Researcher: How does a nanobody hold a site that mixes exposed strand backbone, greasy side chains and charges of both signs? The target is ribonuclease E inhibitor RraB, from Sphingomonadaceae.

Target: MVGAAVIDAVADVEIRWQSHVVTLFDENAEVLRGMRDRGVDLDVERTVDFSHIFPTERDAHNFIQACSKAGFAAVKTTVADMDDFDVTVSKAMTPSCVQISETEDLLGKLASRHNGRADGWGFWSN

Starting nanobody: QVQLQESGGGLVQAGGSLRLSCAASRSDWSIYSANWYRQPPGMQRELVATIGGDDSTKYADSVKGRFTISRDRARNTVYLQMNSLKPEDTGVYYCNAVFLVGGFIHAGSYWGQGTQVTVSS

Predicted complex (target, then binder):
């Protein structure tokens, strides 16, 4: 009885993934597996930065305010080619494929409400 | 920002060869690792080959022995040599890369726009 319930819960999580999130998950899984195979320690907490690009400063500002209300730390960043406005959202996590992909999807959807888009993620390798 | 550009696709007869290239637009963003994916017509994108920062490689079973991923660090470019091409290799080929800038690893949404490969029987 308990084993069947646990199996169903895992299957339910996988089934509820949106097509977009499934694509992010598959792509991120290969990236993270490659990092682990090359000796990056993915089993420690890291500050993961999620990057977003906006066409106007007002859009970037509105995104930052939305992030703050959702409990995220967001900071505008400077880019060498200054036609776009970048916002980095930082989150402490053990960088699992699920946590990265769900965070990337959540923030990407929030960015698109403010005319922006996700532009990747990263962390310091030490 | 940084962009990846695929090239080298085209129309080729079964049994032929093509070499795809994936180049980064910025030299200060070193390709740390890279993947080639393909998307067959009407199908989901699938992983084809991976090259790591240590030049280790992995391949999908369907291409193993026929495809070779490699890199030219001086040109900041990754290649996919495709030999013994089959009609089922037809699709749009995309590269994706993880970049290293100083000590910071950048991953995620760094994709090219794709290059079409068509293998006729």
């Amino acid at each position: 009885m308990v084993g069947a319930a646990v199996i169903d819960a895992v299957a339910d999580v996988e089934i509820r993934w949106q097509s977009h999130v499934v694509t992010l998950f598959d792509e991120n899984a290969e990236v993270l597996r490659g990092m682990r195979d090359r000796g990056v320690d993915l089993d420690v907490e890291r500050t993961v930065d999620f990057s977003h690009i906006f066409p106007t400063e007002r859009d970037a500002h509105n995104f930052i305010q939305a992030c703050s209300k959702a409990g995220f730390a967001a900071v505008k960043t400077t880019v060498a080619d200054m036609d776009d406005f970048d916002v980095t959202v930082s989150k402490a996590m053990t960088p699992s494929c699920v946590q990265i992909s769900e965070t990337e999807d959540l923030l990407g959807k929030l960015a698109s409400r403010h005319n922006g888009r996700a532009d990747g993620w990263g962390f310091w390798s030490n | 920002q940084v962009q990846l550009q695929e090239s080298g696709g085209g129309l080729v007869q079964a049994g032929g060869s093509l070499r795809l290239s994936c180049a980064a637009s910025r030299s200060d963003w070193s390709i740390y690792s890279a993947n080639w994916y393909r998307q067959p017509p009407g199908m989901q994108r699938e992983l084809v080959a991976t090259i790591g920062g240590d030049d280790s490689t992995k391949y999908a079973d369907s291409v193993k022995g026929r495809f070779t991923i490699s890199r030219d660090r001086a040109r900041n470019t990754v290649y996919l040599q495709m030999n013994s091409l089959k009609p089922e290799d037809t699709g749009v080929y995309y590269c994706n890369a993880v970049f290293l800038v100083g000590g910071f690893i950048h991953a995620g949404s760094y994709w090219g726009q794709g290059t079409q490969v068509t293998v006729s029987s």

Modeller: Numbering is sequential along each chain, rather than following an antibody scheme. All structures and effects here are computed, and none is confirmed by experiment. Initially, the binder's CDR3 runs along the target's strand, with G103, I105 and A107 making backbone hydrogen bonds to target S125, F123 and W121.

Researcher: What do binder mutations F104R and A107P do?

Modeller: Predicted affinity decreases sharply, and no reliable pose emerges. The original F104 rests against target D49, G122, F123 and W124. Arginine removes that ring, while proline lacks the backbone NH used in strand pairing, so either could be responsible.

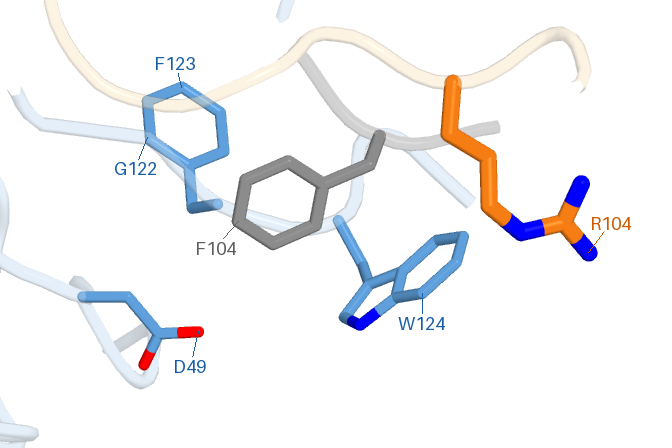
F104R overlaid on the earlier pose near target D49, F123 and W124, with the old side chain gray, the new orange and target residues blue. In every panel, a dashed line is a polar contact in that particular model; the description keeps to bonds found in a majority of the models.

Researcher: And K58R with F104V?

Modeller: Computed binding goes down, with the pose uncertain. Arginine keeps the charge of K58, which pairs with target D37 near R33. Valine probably covers less of the aromatic patch than phenylalanine.

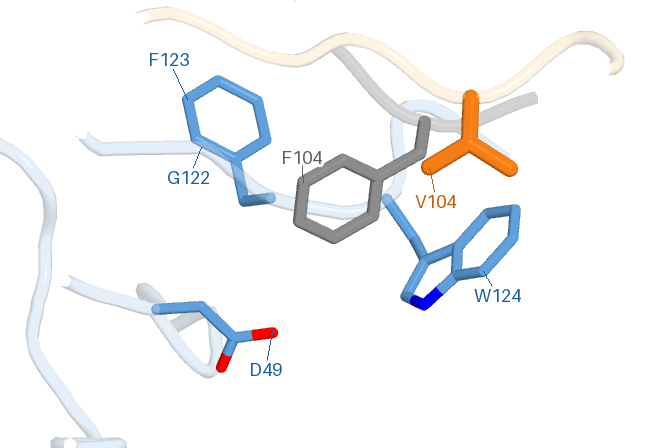
F104V overlaid on the earlier pose near target D49, F123 and W124.

Researcher: What about V98D and S109N?

Modeller: The pair is predicted to impair binding and leaves placement unclear. V98 touches target V31, and S109 touches target D119. Putting a charge beside greasy V31 may be costly.

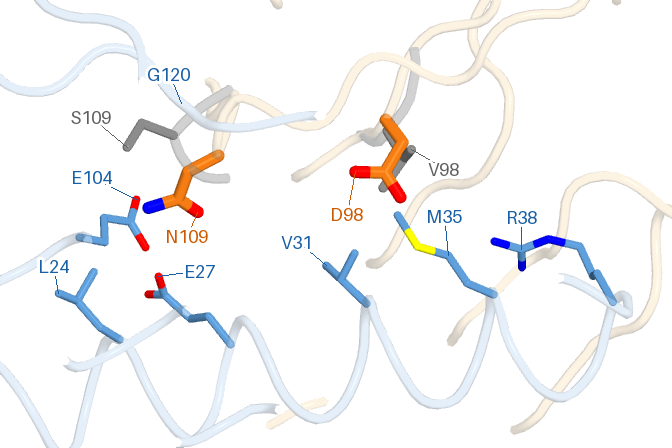
S109N and V98D overlaid on the earlier pose near target V31, M35 and G120.

Researcher: Next round, G102D and S109A?

Modeller: Predicted affinity increases, making this the parent sequence. D102 grazes target W124, where glycine has no steady contact, and A109 still meets target D119. Such small differences hardly explain the gain.

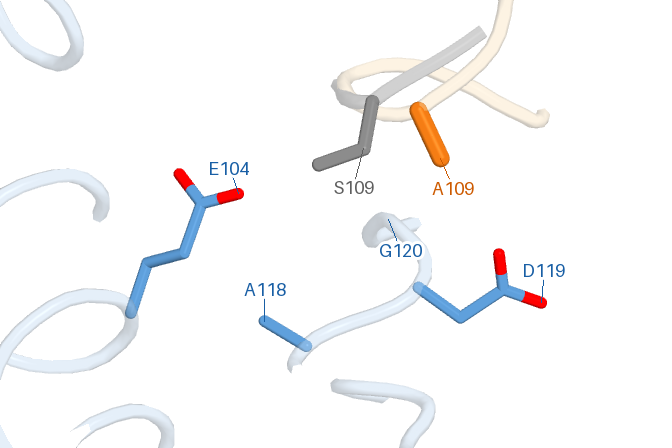
S109A near target E104, A118, D119 and G120.

Researcher: F104L with G108Q?

Modeller: Computed binding goes down steeply, without a dependable pose. Leucine lacks phenylalanine's flat face, and glutamine may crowd the spot where G108 skims target E104, G120 and W121.

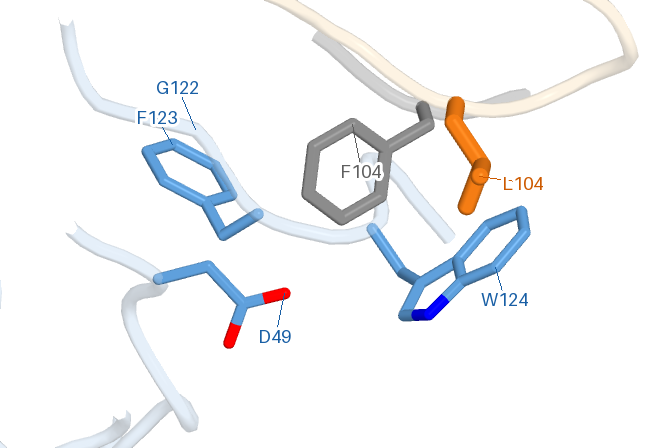
F104L overlaid on the earlier pose near target D49, F123 and W124.

Researcher: How do F104W, I105M and G108S fare?

Modeller: Predicted affinity decreases. Tryptophan keeps phenylalanine's partners. Methionine keeps the backbone bond to target F123 but trades side-chain contact there for V40, and S108 only brushes target G120. The pose shifts, which obscures the cause.

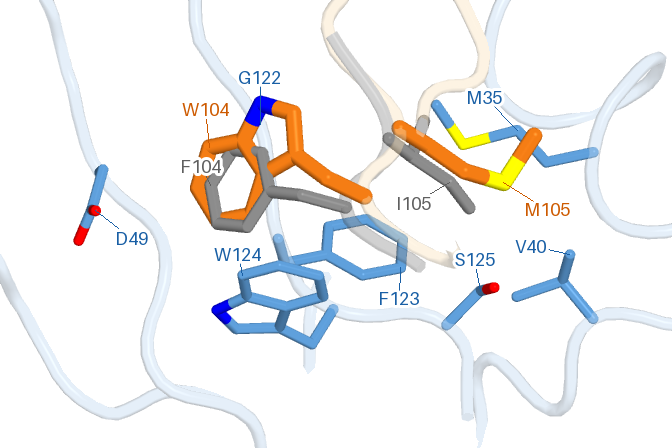
I105M and F104W near target M35, V40, F123 and W124.

Researcher: Y32W together with F104I?

Modeller: They are predicted to impair binding greatly, and the pose becomes unreliable. The parent's Y32 lies against target M35 and R38. A larger ring may fit poorly there, while isoleucine removes the ring at 104.

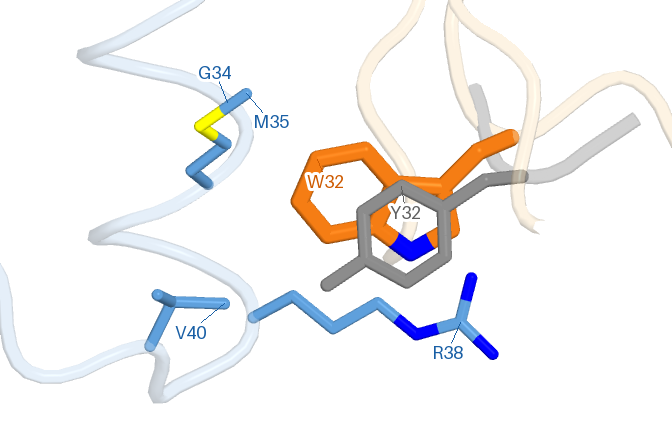
Y32W near target G34, M35, R38 and V40.

Researcher: What happens with H106F, A107V and G108S?

Modeller: Computed binding goes up, and all three join the parent sequence. Where histidine grazes target W121, F106 settles against G120 and W121. V107 keeps the backbone bond and adds target V31, while S108 makes only light contact. Better hydrophobic coverage is a plausible cause, though binder Q1 and T50 also gain contacts.

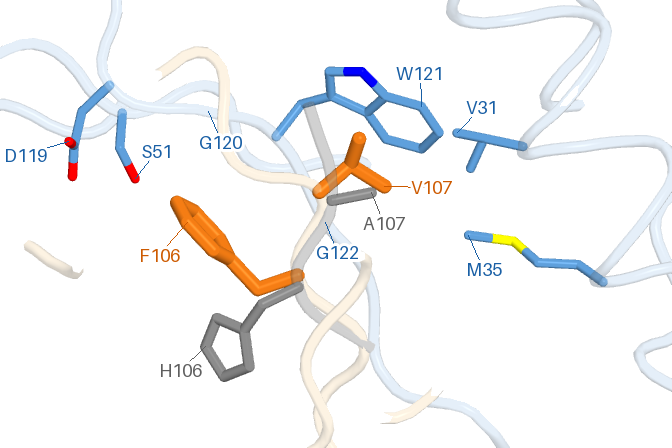
A107V and H106F near target V31, G120 and W121.

Researcher: Then F104W and F106V?

Modeller: Predicted affinity decreases markedly, with no trustworthy pose. Valine probably cannot cover target G120 and W121 as F106 does, and tryptophan's extra bulk may also matter.

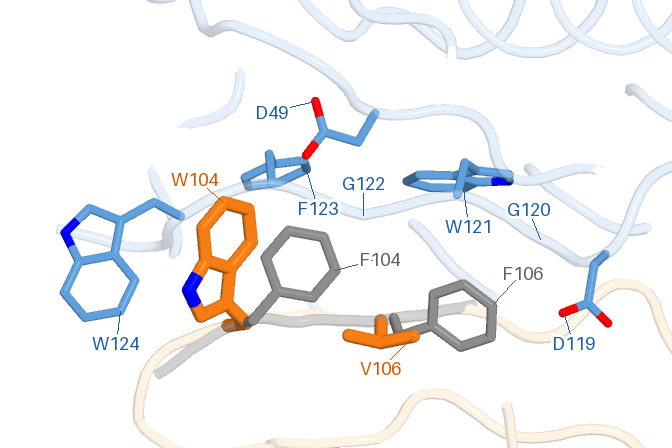
F104W and F106V near target G120, W121, F123 and W124.

Researcher: L100E and V101R?

Modeller: These are predicted to improve binding and are carried forward. E100 lightly meets target R38, where leucine has no steady partner, while R101 loses valine's faint contact with target W124. Binder W111 gains a hydrogen bond to target E27. Charge attraction to R38 may help, but the evidence is thin.

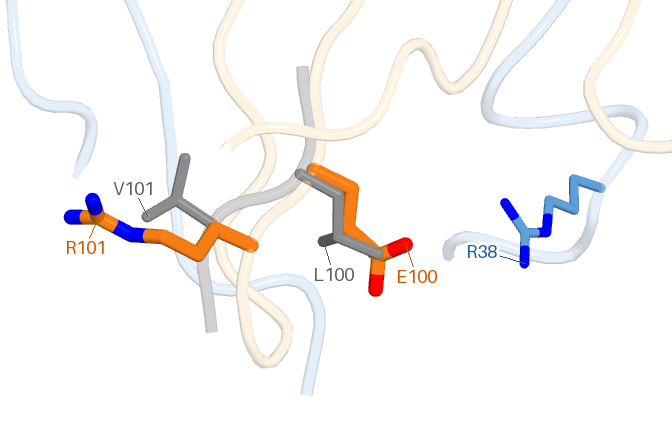
L100E and V101R with target R38.

Researcher: What about R101Y and F104K?

Modeller: Computed binding goes down. Neither residue at 101 holds the target steadily. K104 forms a salt bridge with target D49 but loses G122, and binder F106 loses target W121. The charge pair apparently cannot compensate.

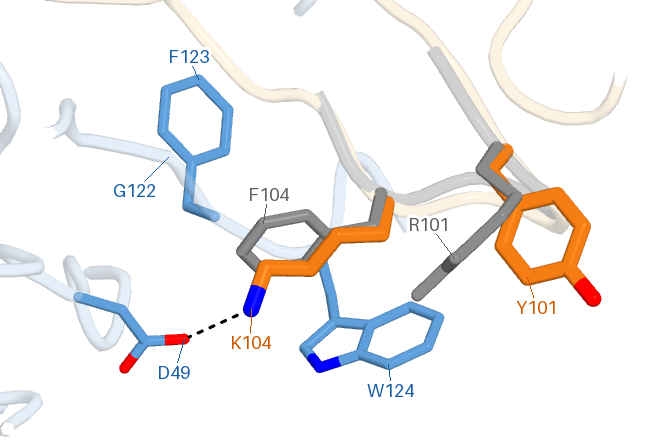
F104K and R101Y with target D49, G122, F123 and W124.

Researcher: I105T and F106Q?

Modeller: Predicted affinity decreases substantially, and placement is unresolved. I105 contacts target M35, V40 and S125, and F106 covers target D119 through W121. Polar replacements likely weaken this packing.

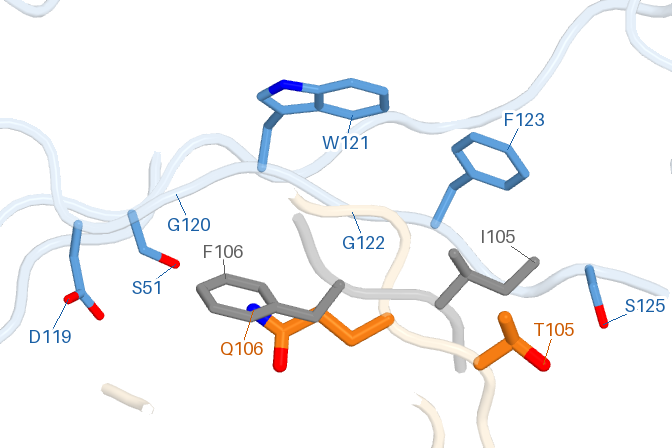
I105T and F106Q overlaid on the earlier pose near target G120, W121, F123 and S125.

Researcher: And F104L with F106Y?

Modeller: This round is predicted to impair binding. L104 retains target F123 and W124 but loses G122. Y106 adds hydrogen bonds to target D119 and G120, which may not repay the lost contact or the cost of taking polar groups out of water.

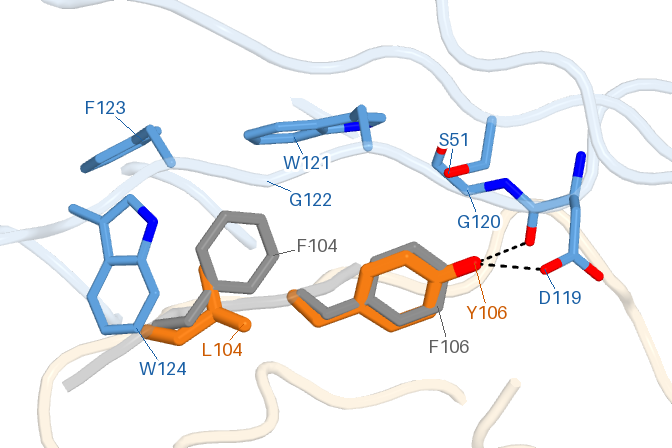
F106Y and F104L near target D119, G120, F123 and W124.

Researcher: What do A34L and G53S give?

Modeller: Predicted affinity increases, and both enter the parent sequence. In CDR2, S53 hydrogen-bonds to target R38, where glycine has no steady contact. That may help, although W111 loses its bond to target E27. Position 34 has no steady target contact either way.

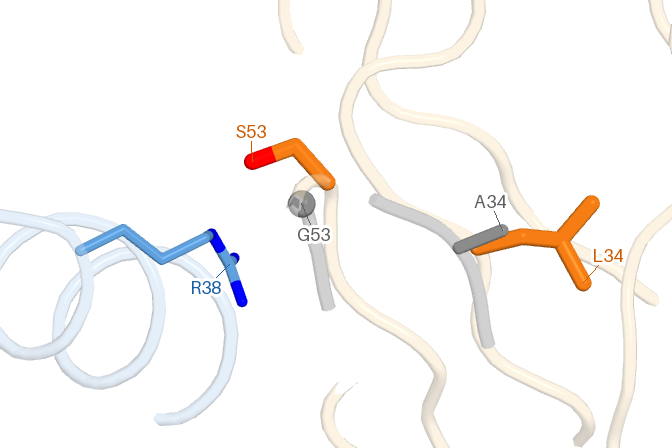
G53S and A34L with target R38.

Researcher: F104I plus I105T?

Modeller: Computed binding goes far down, leaving no credible pose. The binder loses both the ring against target F123 and W124 and some greasy bulk against M35, probably loosening the strand's packing.

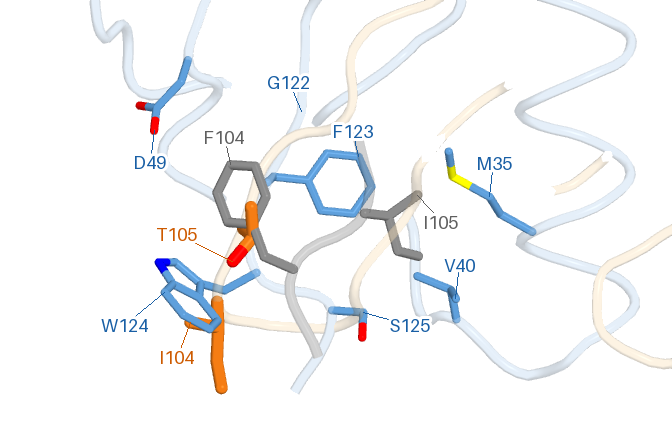
I105T and F104I overlaid on the earlier pose near target M35, F123 and W124.

Researcher: How about G52Y and V98A?

Modeller: Together they are predicted to improve binding, giving a new parent sequence. Glycine merely skims target R38, whereas Y52 lies against G34 and R38. The ring plausibly fills space over the helix, outweighing the contact with target V31 that A98 gives up.

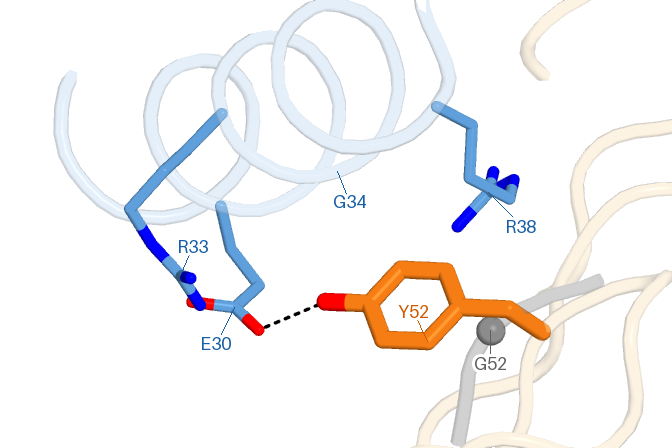
G52Y near target E30, R33, G34 and R38.

Researcher: D54P and D102N?

Modeller: Predicted affinity decreases. P54 loses aspartate's contact with target R38, while N102 grazes target W124 as before. Removing an acid beside arginine is a reasonable suspect.

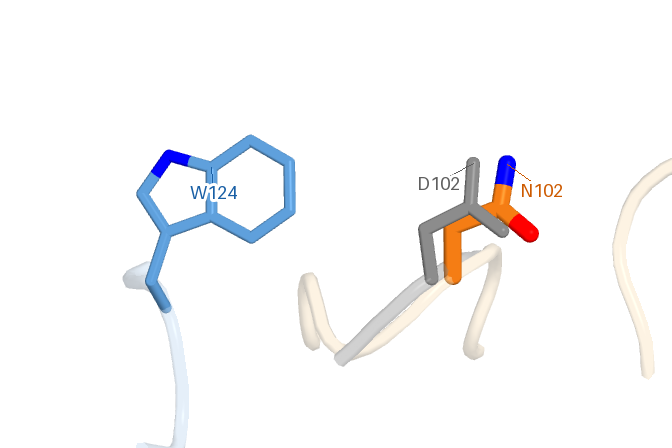
D102N near target W124.

Researcher: And Y32W with T50R?

Modeller: Computed binding goes down heavily. W32 loses tyrosine's contact with target M35. Unlike threonine, R50 puts positive charge near target R38, suggesting repulsion. Binder E100 gains a salt bridge there, but Y52 loses its hold on the helix.

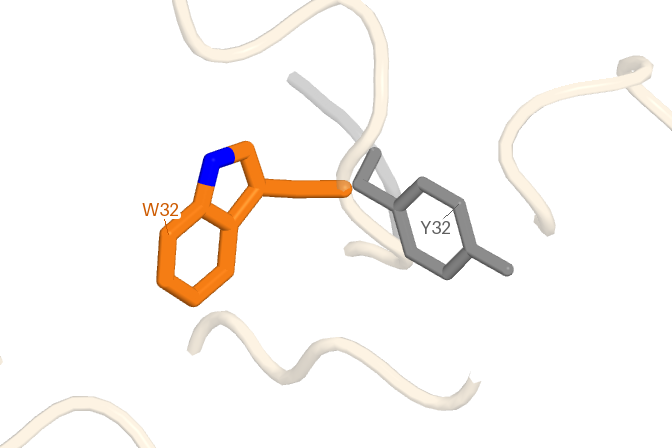
Y32W with the old binder overlaid on the new pose, and no target residue near enough to draw.

Researcher: Which design comes out best, and what does this target want?

Modeller: The parent sequence from the G52Y and V98A round, with a confidently modelled interface and predicted binding far above the start.

Best design: QVQLQESGGGLVQAGGSLRLSCAASRSDWSIYSLNWYRQPPGMQRELVATIYSDDSTKYADSVKGRFTISRDRARNTVYLQMNSLKPEDTGVYYCNAAFERDGFIFVSAYWGQGTQVTVSS

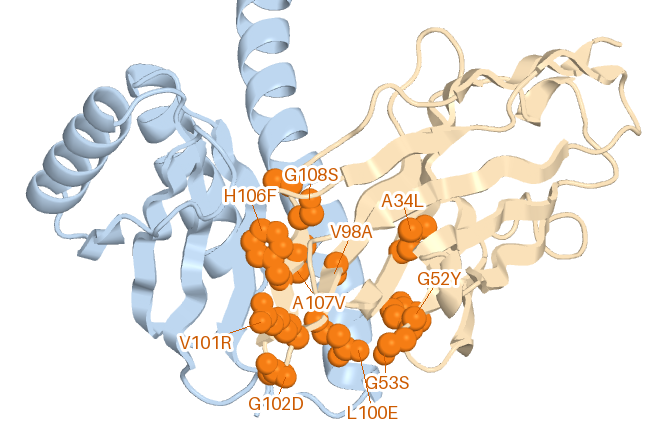
The whole final complex, with the target pale blue, the binder pale orange and side chains that differ from the start as orange spheres.

Modeller: Mutations always come in groups, so individual roles remain inferences. The predictions favor a CDR3 paired with the target's strand through the backbones of G103, I105, V107 and A109. They favor phenylalanine at 104, against target F123 and W124, since every round replacing it loses ground. Beside it, they prefer isoleucine at 105 against target M35, phenylalanine at 106 over G120 and W121, valine at 107 against V31, and a small residue at 109.

On the helix, they favor binder Y32 against target M35, with Y52, S53 and acidic D54 around R38. They disfavor proline within the paired strand, polar replacements at 105 and 106, an acid at 98, tryptophan at 32 and added positive charge near target R38.